The target was a cupin domain-containing protein from Streptomyces.

Target sequence: MTSPRNSFHRAFPRARRGSAARGCRANPRRIRLNGGGPARRPVVDELATGRCGTGAELRFRAPEVFAFRRLTVPPGGSTGWHYHDGRLLAVVAEGTLARYEADGGGPVRYAAGEALVEPSGPDTAHLGVNEGPGPLVLYVLYLGDPGDPPARRVPEPVPERVLREG

Starting minibinder sequence: MSEEERKLAMLLYLLIVEVPASDAKKILEAVGKMVKDPEYMNEVLEEIAKDPEARKKLEEVFG

Predicted complex (target, then binder):
Amino acid sequence: MTSPRNSFHRAFPRARRGSAARGCRANPRRIRLNGGGPARRPVVDELATGRCGTGAELRFRAPEVFAFRRLTVPPGGSTGWHYHDGRLLAVVAEGTLARYEADGGGPVRYAAGEALVEPSGPDTAHLGVNEGPGPLVLYVLYLGDPGDPPARRVPEPVPERVLREG
Amino acid sequence: MSEEERKLAMLLYLLIVEVPASDAKKILEAVGKMVKDPEYMNEVLEEIAKDPEARKKLEEVFG
Repeated sequence: MTSPRNSFHRAFPRARRGSAARGCRANPRRIRLNGGGPARRPVVDELATGRCGTGAELRFRAPEVFAFRRLTVPPGGSTGWHYHDGRLLAVVAEGTLARYEADGGGPVRYAAGEALVEPSGPDTAHLGVNEGPGPLVLYVLYLGDPGDPPARRVPEPVPERVLREG
Repeated sequence: MSEEERKLAMLLYLLIVEVPASDAKKILEAVGKMVKDPEYMNEVLEEIAKDPEARKKLEEVFG
């Protein structure tokens, strides 16, 4: 039972319908970042884990377990290109996430108070960049095995155009 | 984990469990609003707390 007004109809600021999409497209771009060294890497704090019930009517929740994590990316840092073994829900608590997908489109930016669902699988590589002067903080509900790494790093996806240059 | 982080974890968990997958947009909108509006987050938690089964499940998971 929910007493709050149904705010589920408010969308992201982008003019999007059904952006629950295809997540991954084959047009990646290499993005150069200041400080790609260890000091620029995100800090992941695993805050909680547990087991989901077997809610048979809730299709969104295929996995039996979850992990709740906090990701902190310092100014000028990034997540590096990566994918996840399970789906996740992320919300930006502080800063702005500039998120690039392997398909090479321009970044989608998520400000504090905005949230997203990320797909799973090696064909869904993406990159999160903190272009701002302060920390970027995300909270992540990972819908998969807490023993999975927070991310599986991959080389920068290379578009066909870039491959011909190399 | 801070009290605000604990509330957020509980709400995200319940939204995933309670909201059908076809309503992912609604989940994202609710999450975004709760992050920006702690009073709204508290209101949602108070409503959930009226359900003893929901309370028990949250305690088992986040205890």

All structures and binding outcomes described here were computed, not measured.

The first candidate carried Y13->Q in helix 1 of the binder. The starting design, which served as the initial baseline, could not be placed reliably on the target, so Y13 had no assignable partners. The candidate was predicted to bind worse. Its placement was also uncertain, and no contact could explain the cost of exchanging an aromatic ring for a polar amide.

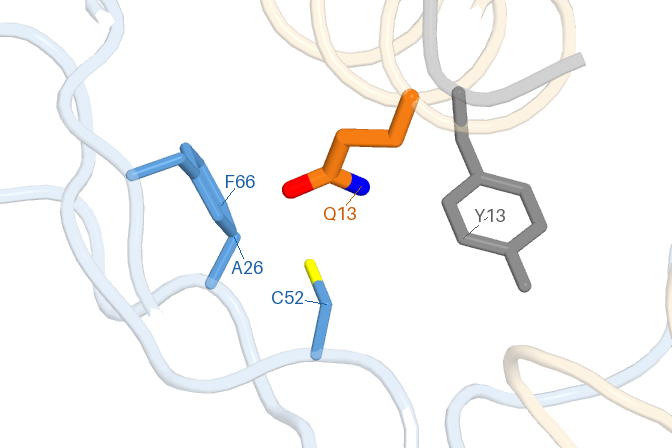
Y13->Q with target A26, C52 and F66; in the close-ups, the old side chain is gray, the new one orange and target residues blue. Here and below, any dashes link polar atoms that lie close in one sampled model; some don't hold up in repeat predictions, and the text doesn't count them.

Y13->K replaced the same tyrosine with a flexible, positively charged side chain. This was predicted to diminish binding. No dependable binding mode emerged, although the two results together suggested that position 13 preferred an aromatic or hydrophobic residue.

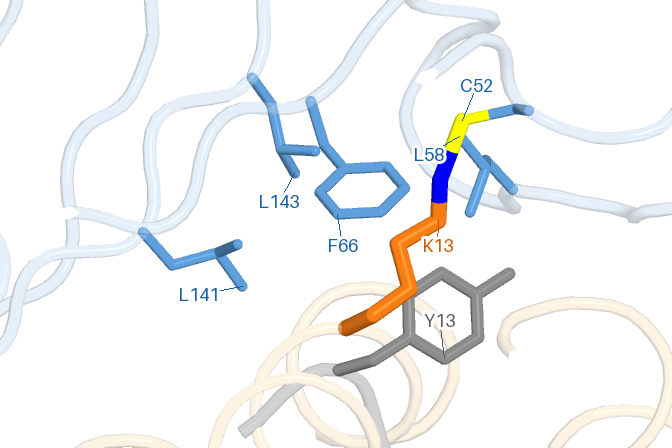
Y13->K with target C52, L58, F66, L141 and L143.

In helix 2, E29->Y exchanged an acidic residue with unknown partners for an aromatic one. Predicted binding was essentially unchanged. The complex remained poorly defined, and the substitution was not kept.

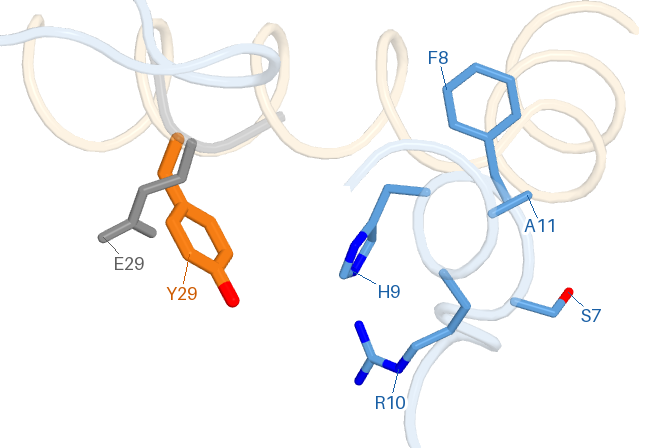
E29->Y with target residues S7 to A11.

The next candidate combined E5->W in helix 1 with I27->L and A30->V in helix 2, none at a position with established contacts. The result was a predicted loss. Without a reliable structure, the added bulk at positions 5 and 30 could not be separated from the altered branching at 27.

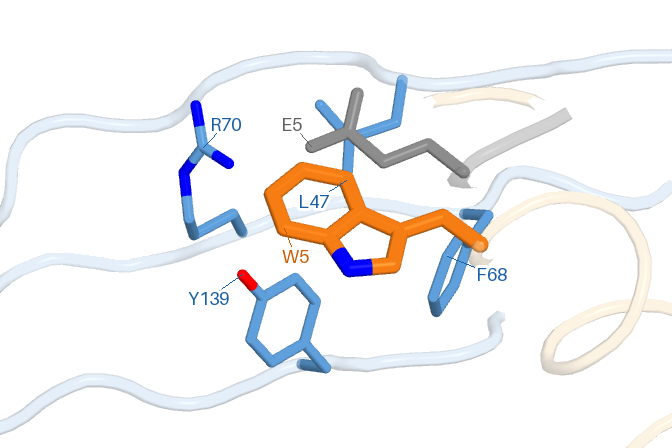
E5->W with target L47, F68, R70 and Y139.

V17->I added one carbon to a helix 1 side chain whose contacts were undefined. The candidate was predicted to bind about as well as the baseline and was not retained. I17 only grazed target C52, A56 and L58, probably too lightly to matter.

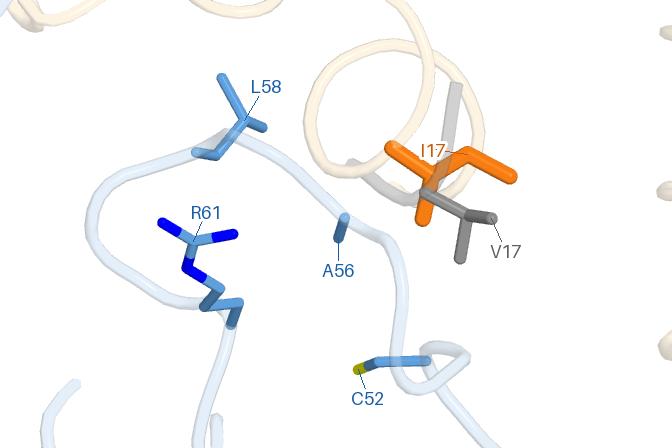
V17->I with target C52, A56, L58 and R61.

E5->D and A9->G in helix 1 were tested with F62->V in helix 4, again without known partners for the original residues. Together they were predicted to diminish binding. The model gave no trustworthy contacts, but all three substitutions shortened a side chain and lowered helix propensity, either of which might have contributed.

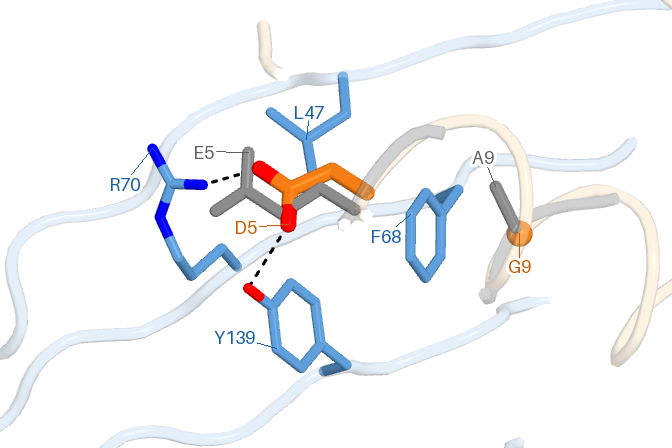
E5->D and A9->G with target L47, F68, R70 and Y139.

Another candidate altered three residues of undetermined role through E5->K in helix 1, E47->G in helix 3 and F62->M in helix 4. It was predicted to bind worse. Its position on the target stayed unresolved, leaving the charge reversal, the helical glycine and the missing ring all as possible causes.

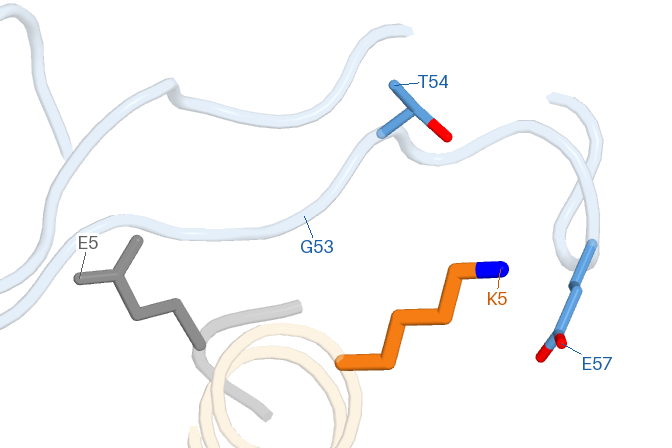
E5->K with target G53, T54 and E57.

I16->A reduced a branched helix 1 side chain, with no assignable contacts, to a methyl group. This was predicted to boost binding, and the candidate became the baseline. The binder now adopted a well-defined position, with A16 against target L143 and nearby L8, A9, L12 and Y13 on a largely hydrophobic surface. Isoleucine may have been too bulky to let the helix settle there, and alanine's preference for helices may also have helped.

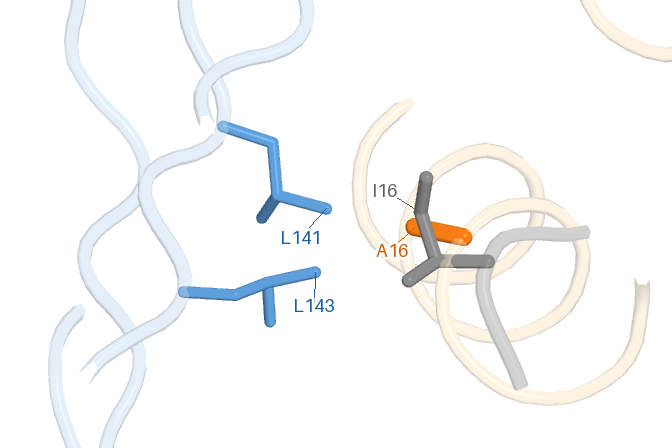
I16->A with target L141 and L143.

On this baseline, R6->Q and A9->E in helix 1 were combined with V61->A in helix 4. R6 had no persistent partner, whereas A9 rested on target F68 and V61 on target C52 and F66. A predicted loss followed, and the binding mode became uncertain again. A carboxylate forced against target F68 and reduced packing at position 61 were both plausible causes, but neither was tested alone.

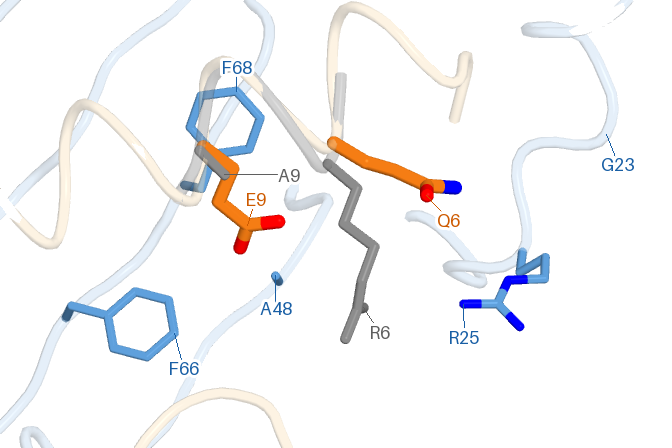
A9->E and R6->Q with target G23, R25, A48, F66 and F68.

L12->Y enlarged a helix 1 residue that sat among target L89, V91 and L141. The candidate was predicted to bind worse. It could not be positioned reliably, perhaps because this aliphatic patch on the target's strands had no room for a rigid ring with a polar tip.

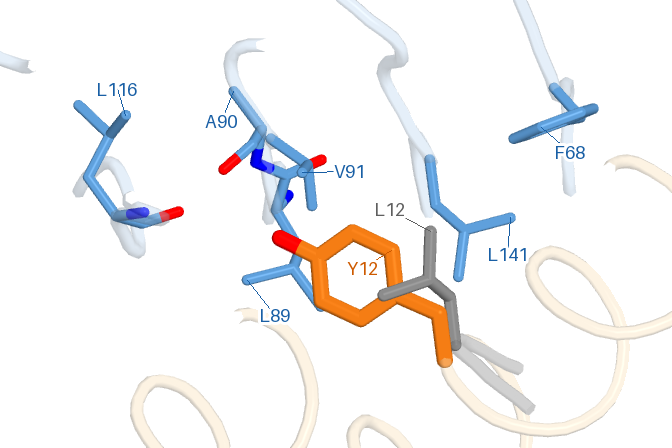
L12->Y with target F68, L89, A90, V91, L116 and L141.

L8->F and V17->I in helix 1 were introduced with V19->I in the following loop. Of the original residues, only L8 made steady contact, with target F68 and Y139. The combination produced a large predicted loss and left no defined complex. Since V17->I had been neutral in the starting design, crowding at position 8 or 19 seemed the likelier explanation, although neither was isolated.

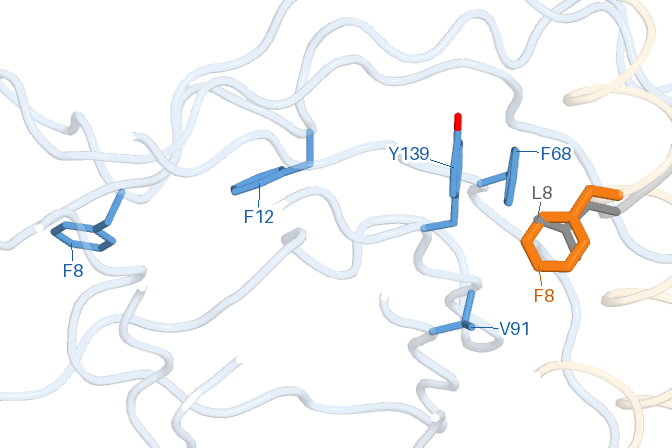
L8->F with target F8, F12, F68, V91 and Y139.

Y13->K was then tested in the A16 background, where the tyrosine lay against target C52 and L143 and hydrogen-bonded to the backbone of target G53. The candidate was predicted to bind far worse. Its placement became unreliable, consistent with lysine removing a broad packing surface and bringing a charge to a nonpolar site.

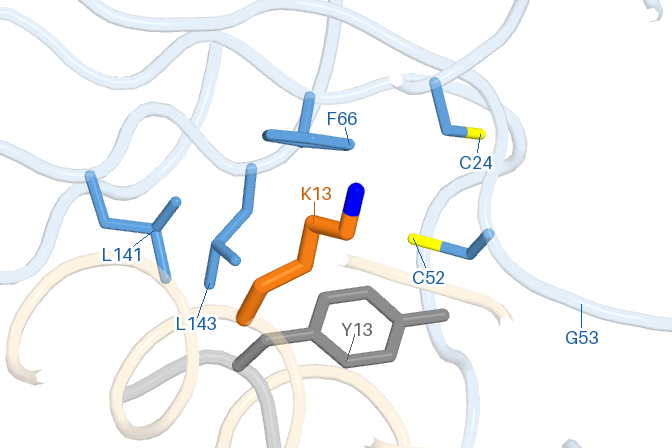
Y13->K with target C24, C52, G53, F66, L141 and L143.

In helix 4, A54->H replaced a small residue that made no lasting contact with the target. The outcome was a predicted gain, and H54 joined A16 in the baseline. The histidine packed against target F8, and the binder shifted so that its V19 also reached F8 while its A30 and M34 met target F12. Binder L12 lost contact with target L89, but engaging these two phenylalanines apparently more than compensated.

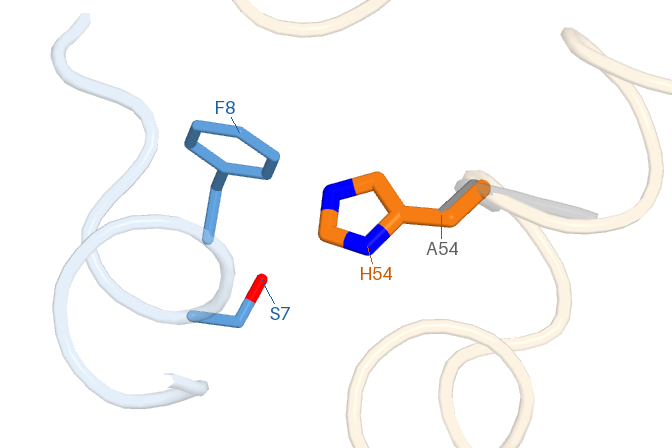
A54->H with target S7 and F8.

The next candidate combined Y13->F in helix 1 with A30->N and K36->L in helix 2. In the baseline, Y13 hydrogen-bonded to the backbone of target G53, A30 touched target F12, and K36 lay against target A112 and G113. This candidate was predicted to bind far better, and all three substitutions were carried forward. F13 packed against target C52 and F66, N30 hydrogen-bonded to the backbone of target P13, and L36 kept the lysine's partners. As the binder shifted, its L12 regained target L89, while its E60 lost contact with target G53 and a hydrogen bond to the backbone of target T54. Phenylalanine and leucine were probably easier to bury than their more polar predecessors, and the amide may have added an anchor, but the gain could be credited only to the set.

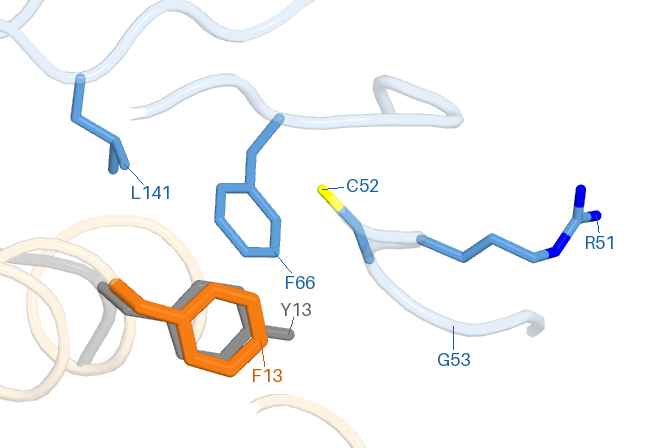
Y13->F with target R51, C52, G53, F66 and L141.

L36->G removed the helix 2 side chain that covered target A112 and G113. It was predicted to diminish binding sharply. G36 held no steady contact, and in the shifted complex binder V35 left target V91, while binder L12 gained V91 and lost target F68. Because both lysine and leucine had reached the target from here, the site appeared to need a side chain of some length, although glycine may also have loosened the helix.

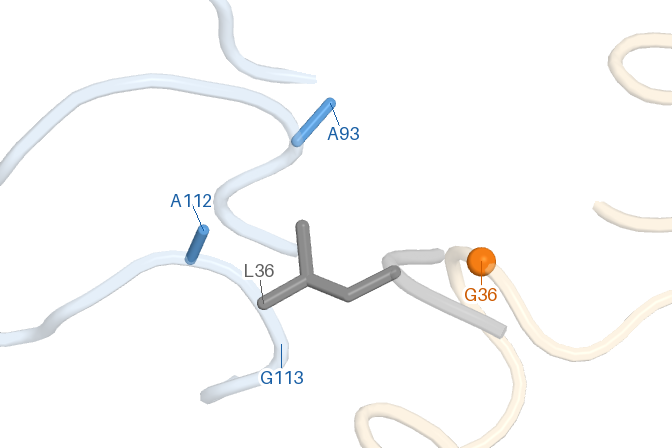
L36->G with target A93, A112 and G113.

A16->P changed the helix 1 residue resting on target L143. A large predicted loss resulted, with no dependable binding mode. Proline lacks the amide hydrogen needed for helical hydrogen bonding and probably distorted this segment. Alongside the isoleucine result, this suggested that position 16 needed to be both small and compatible with a helix.

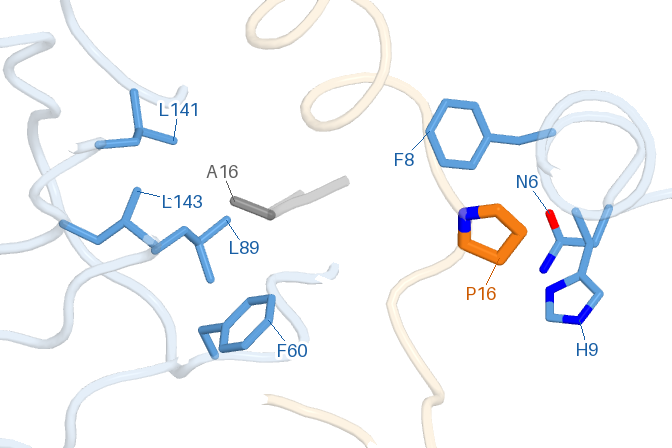
A16->P with target residues including F8, L89, L141 and L143.

With L8->E, an acidic side chain replaced the helix 1 leucine lying against target F68 and Y139. The candidate was predicted to bind far worse and no longer had a clear position on the target. The likely reason was the cost of stripping water from a carboxylate beside two aromatic rings, together with the loss of leucine's packing.

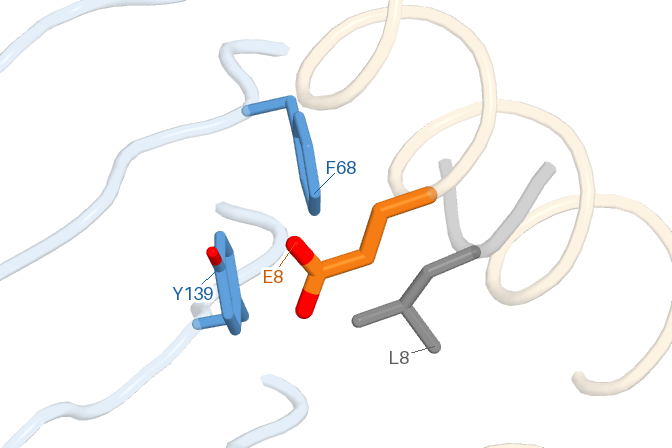
L8->E with target F68 and Y139.

A24->S added a hydroxyl to a helix 2 residue that had no consistent target partner. This was predicted to diminish binding greatly. S24 only brushed target V117, but the binder moved, and its L12 lost target F68. Meanwhile, binder A16 reached target L89, and binder K57 and V61 met target C52 through a hydrogen bond to its backbone and through packing, respectively. These contacts did not readily explain so large an effect.

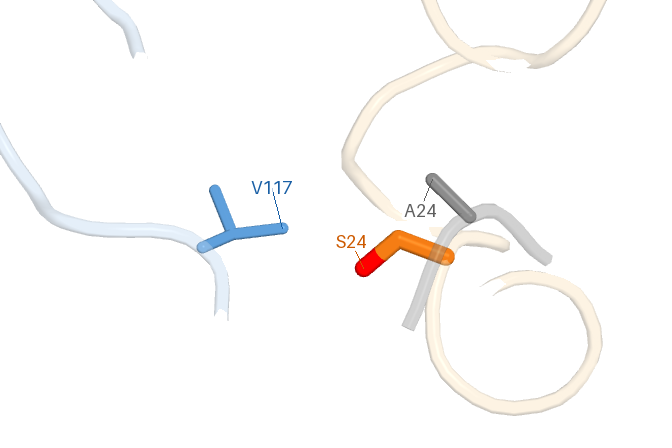
A24->S with target V117.

L12->Y was tested on the current baseline, in which the leucine contacted target F68, L89 and L141. The predicted loss was large, and the complex became poorly defined. Tyrosine had now been unfavorable in two backgrounds, supporting the inference that this site fitted leucine but not a larger, more polar ring.

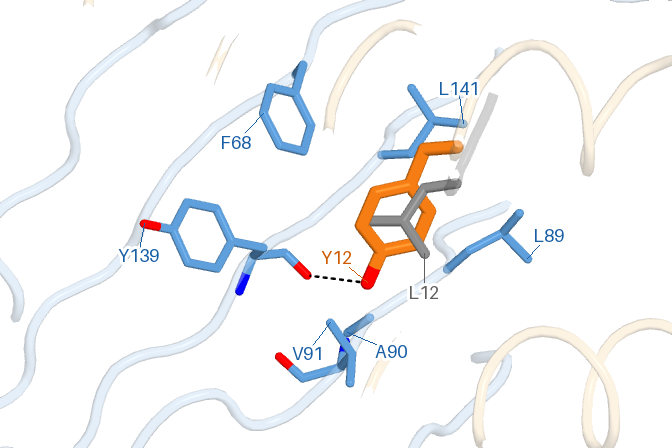
L12->Y with target F68, L89, A90, V91, Y139 and L141.

The best design overall therefore carried Y13->F, I16->A, A30->N, K36->L and A54->H. It was predicted to bind far better than the starting design, and its interface was modelled with confidence.

Final sequence: MSEEERKLAMLLFLLAVEVPASDAKKILENVGKMVLDPEYMNEVLEEIAKDPEHRKKLEEVFG

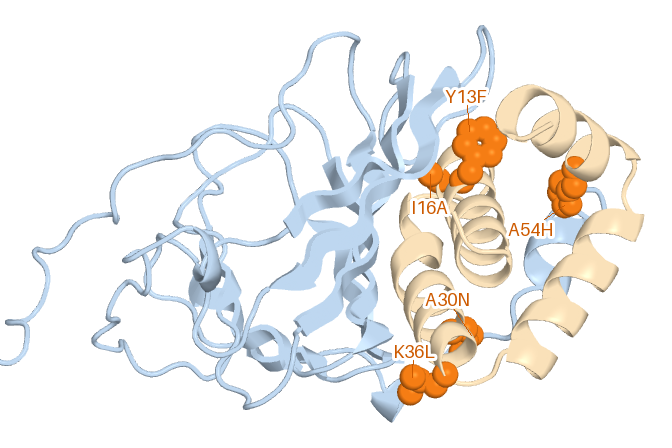
The whole final complex, with the target in pale blue, the binder in pale orange and side chains that differ from the start as orange spheres.

Taken together, the predictions favored a closely fitted hydrophobic face on binder helix 1. They favored leucine at position 8 against target F68 and Y139, leucine at 12 against target F68, L89 and L141, an aromatic ring at 13 against target C52 and F66, and alanine at 16 against target L143. Binder A9 also rested on target F68, while binder E5 formed a salt bridge with target R70 and a hydrogen bond to target Y139. Those contacts suggested keeping position 9 small and position 5 acidic, although neither was varied alone.

Beyond helix 1, the predictions favored covering the target's phenylalanines. Binder H54 joined L14, V19 and I48 around target F8; binder I27, V31, M34, V44 and I48 surrounded target F12; and binder V61 and F62 lay on target F66. Position 36 called for a substantial side chain such as leucine against target A112 and G113, and asparagine at 30 offered a hydrogen bond to the backbone of target P13, though its separate value was unknown. The predictions disfavored charge at positions 8 and 13, glutamine at 13, tyrosine at 12, isoleucine or proline at 16, glycine at 36 and, for reasons that remained unclear, serine at 24.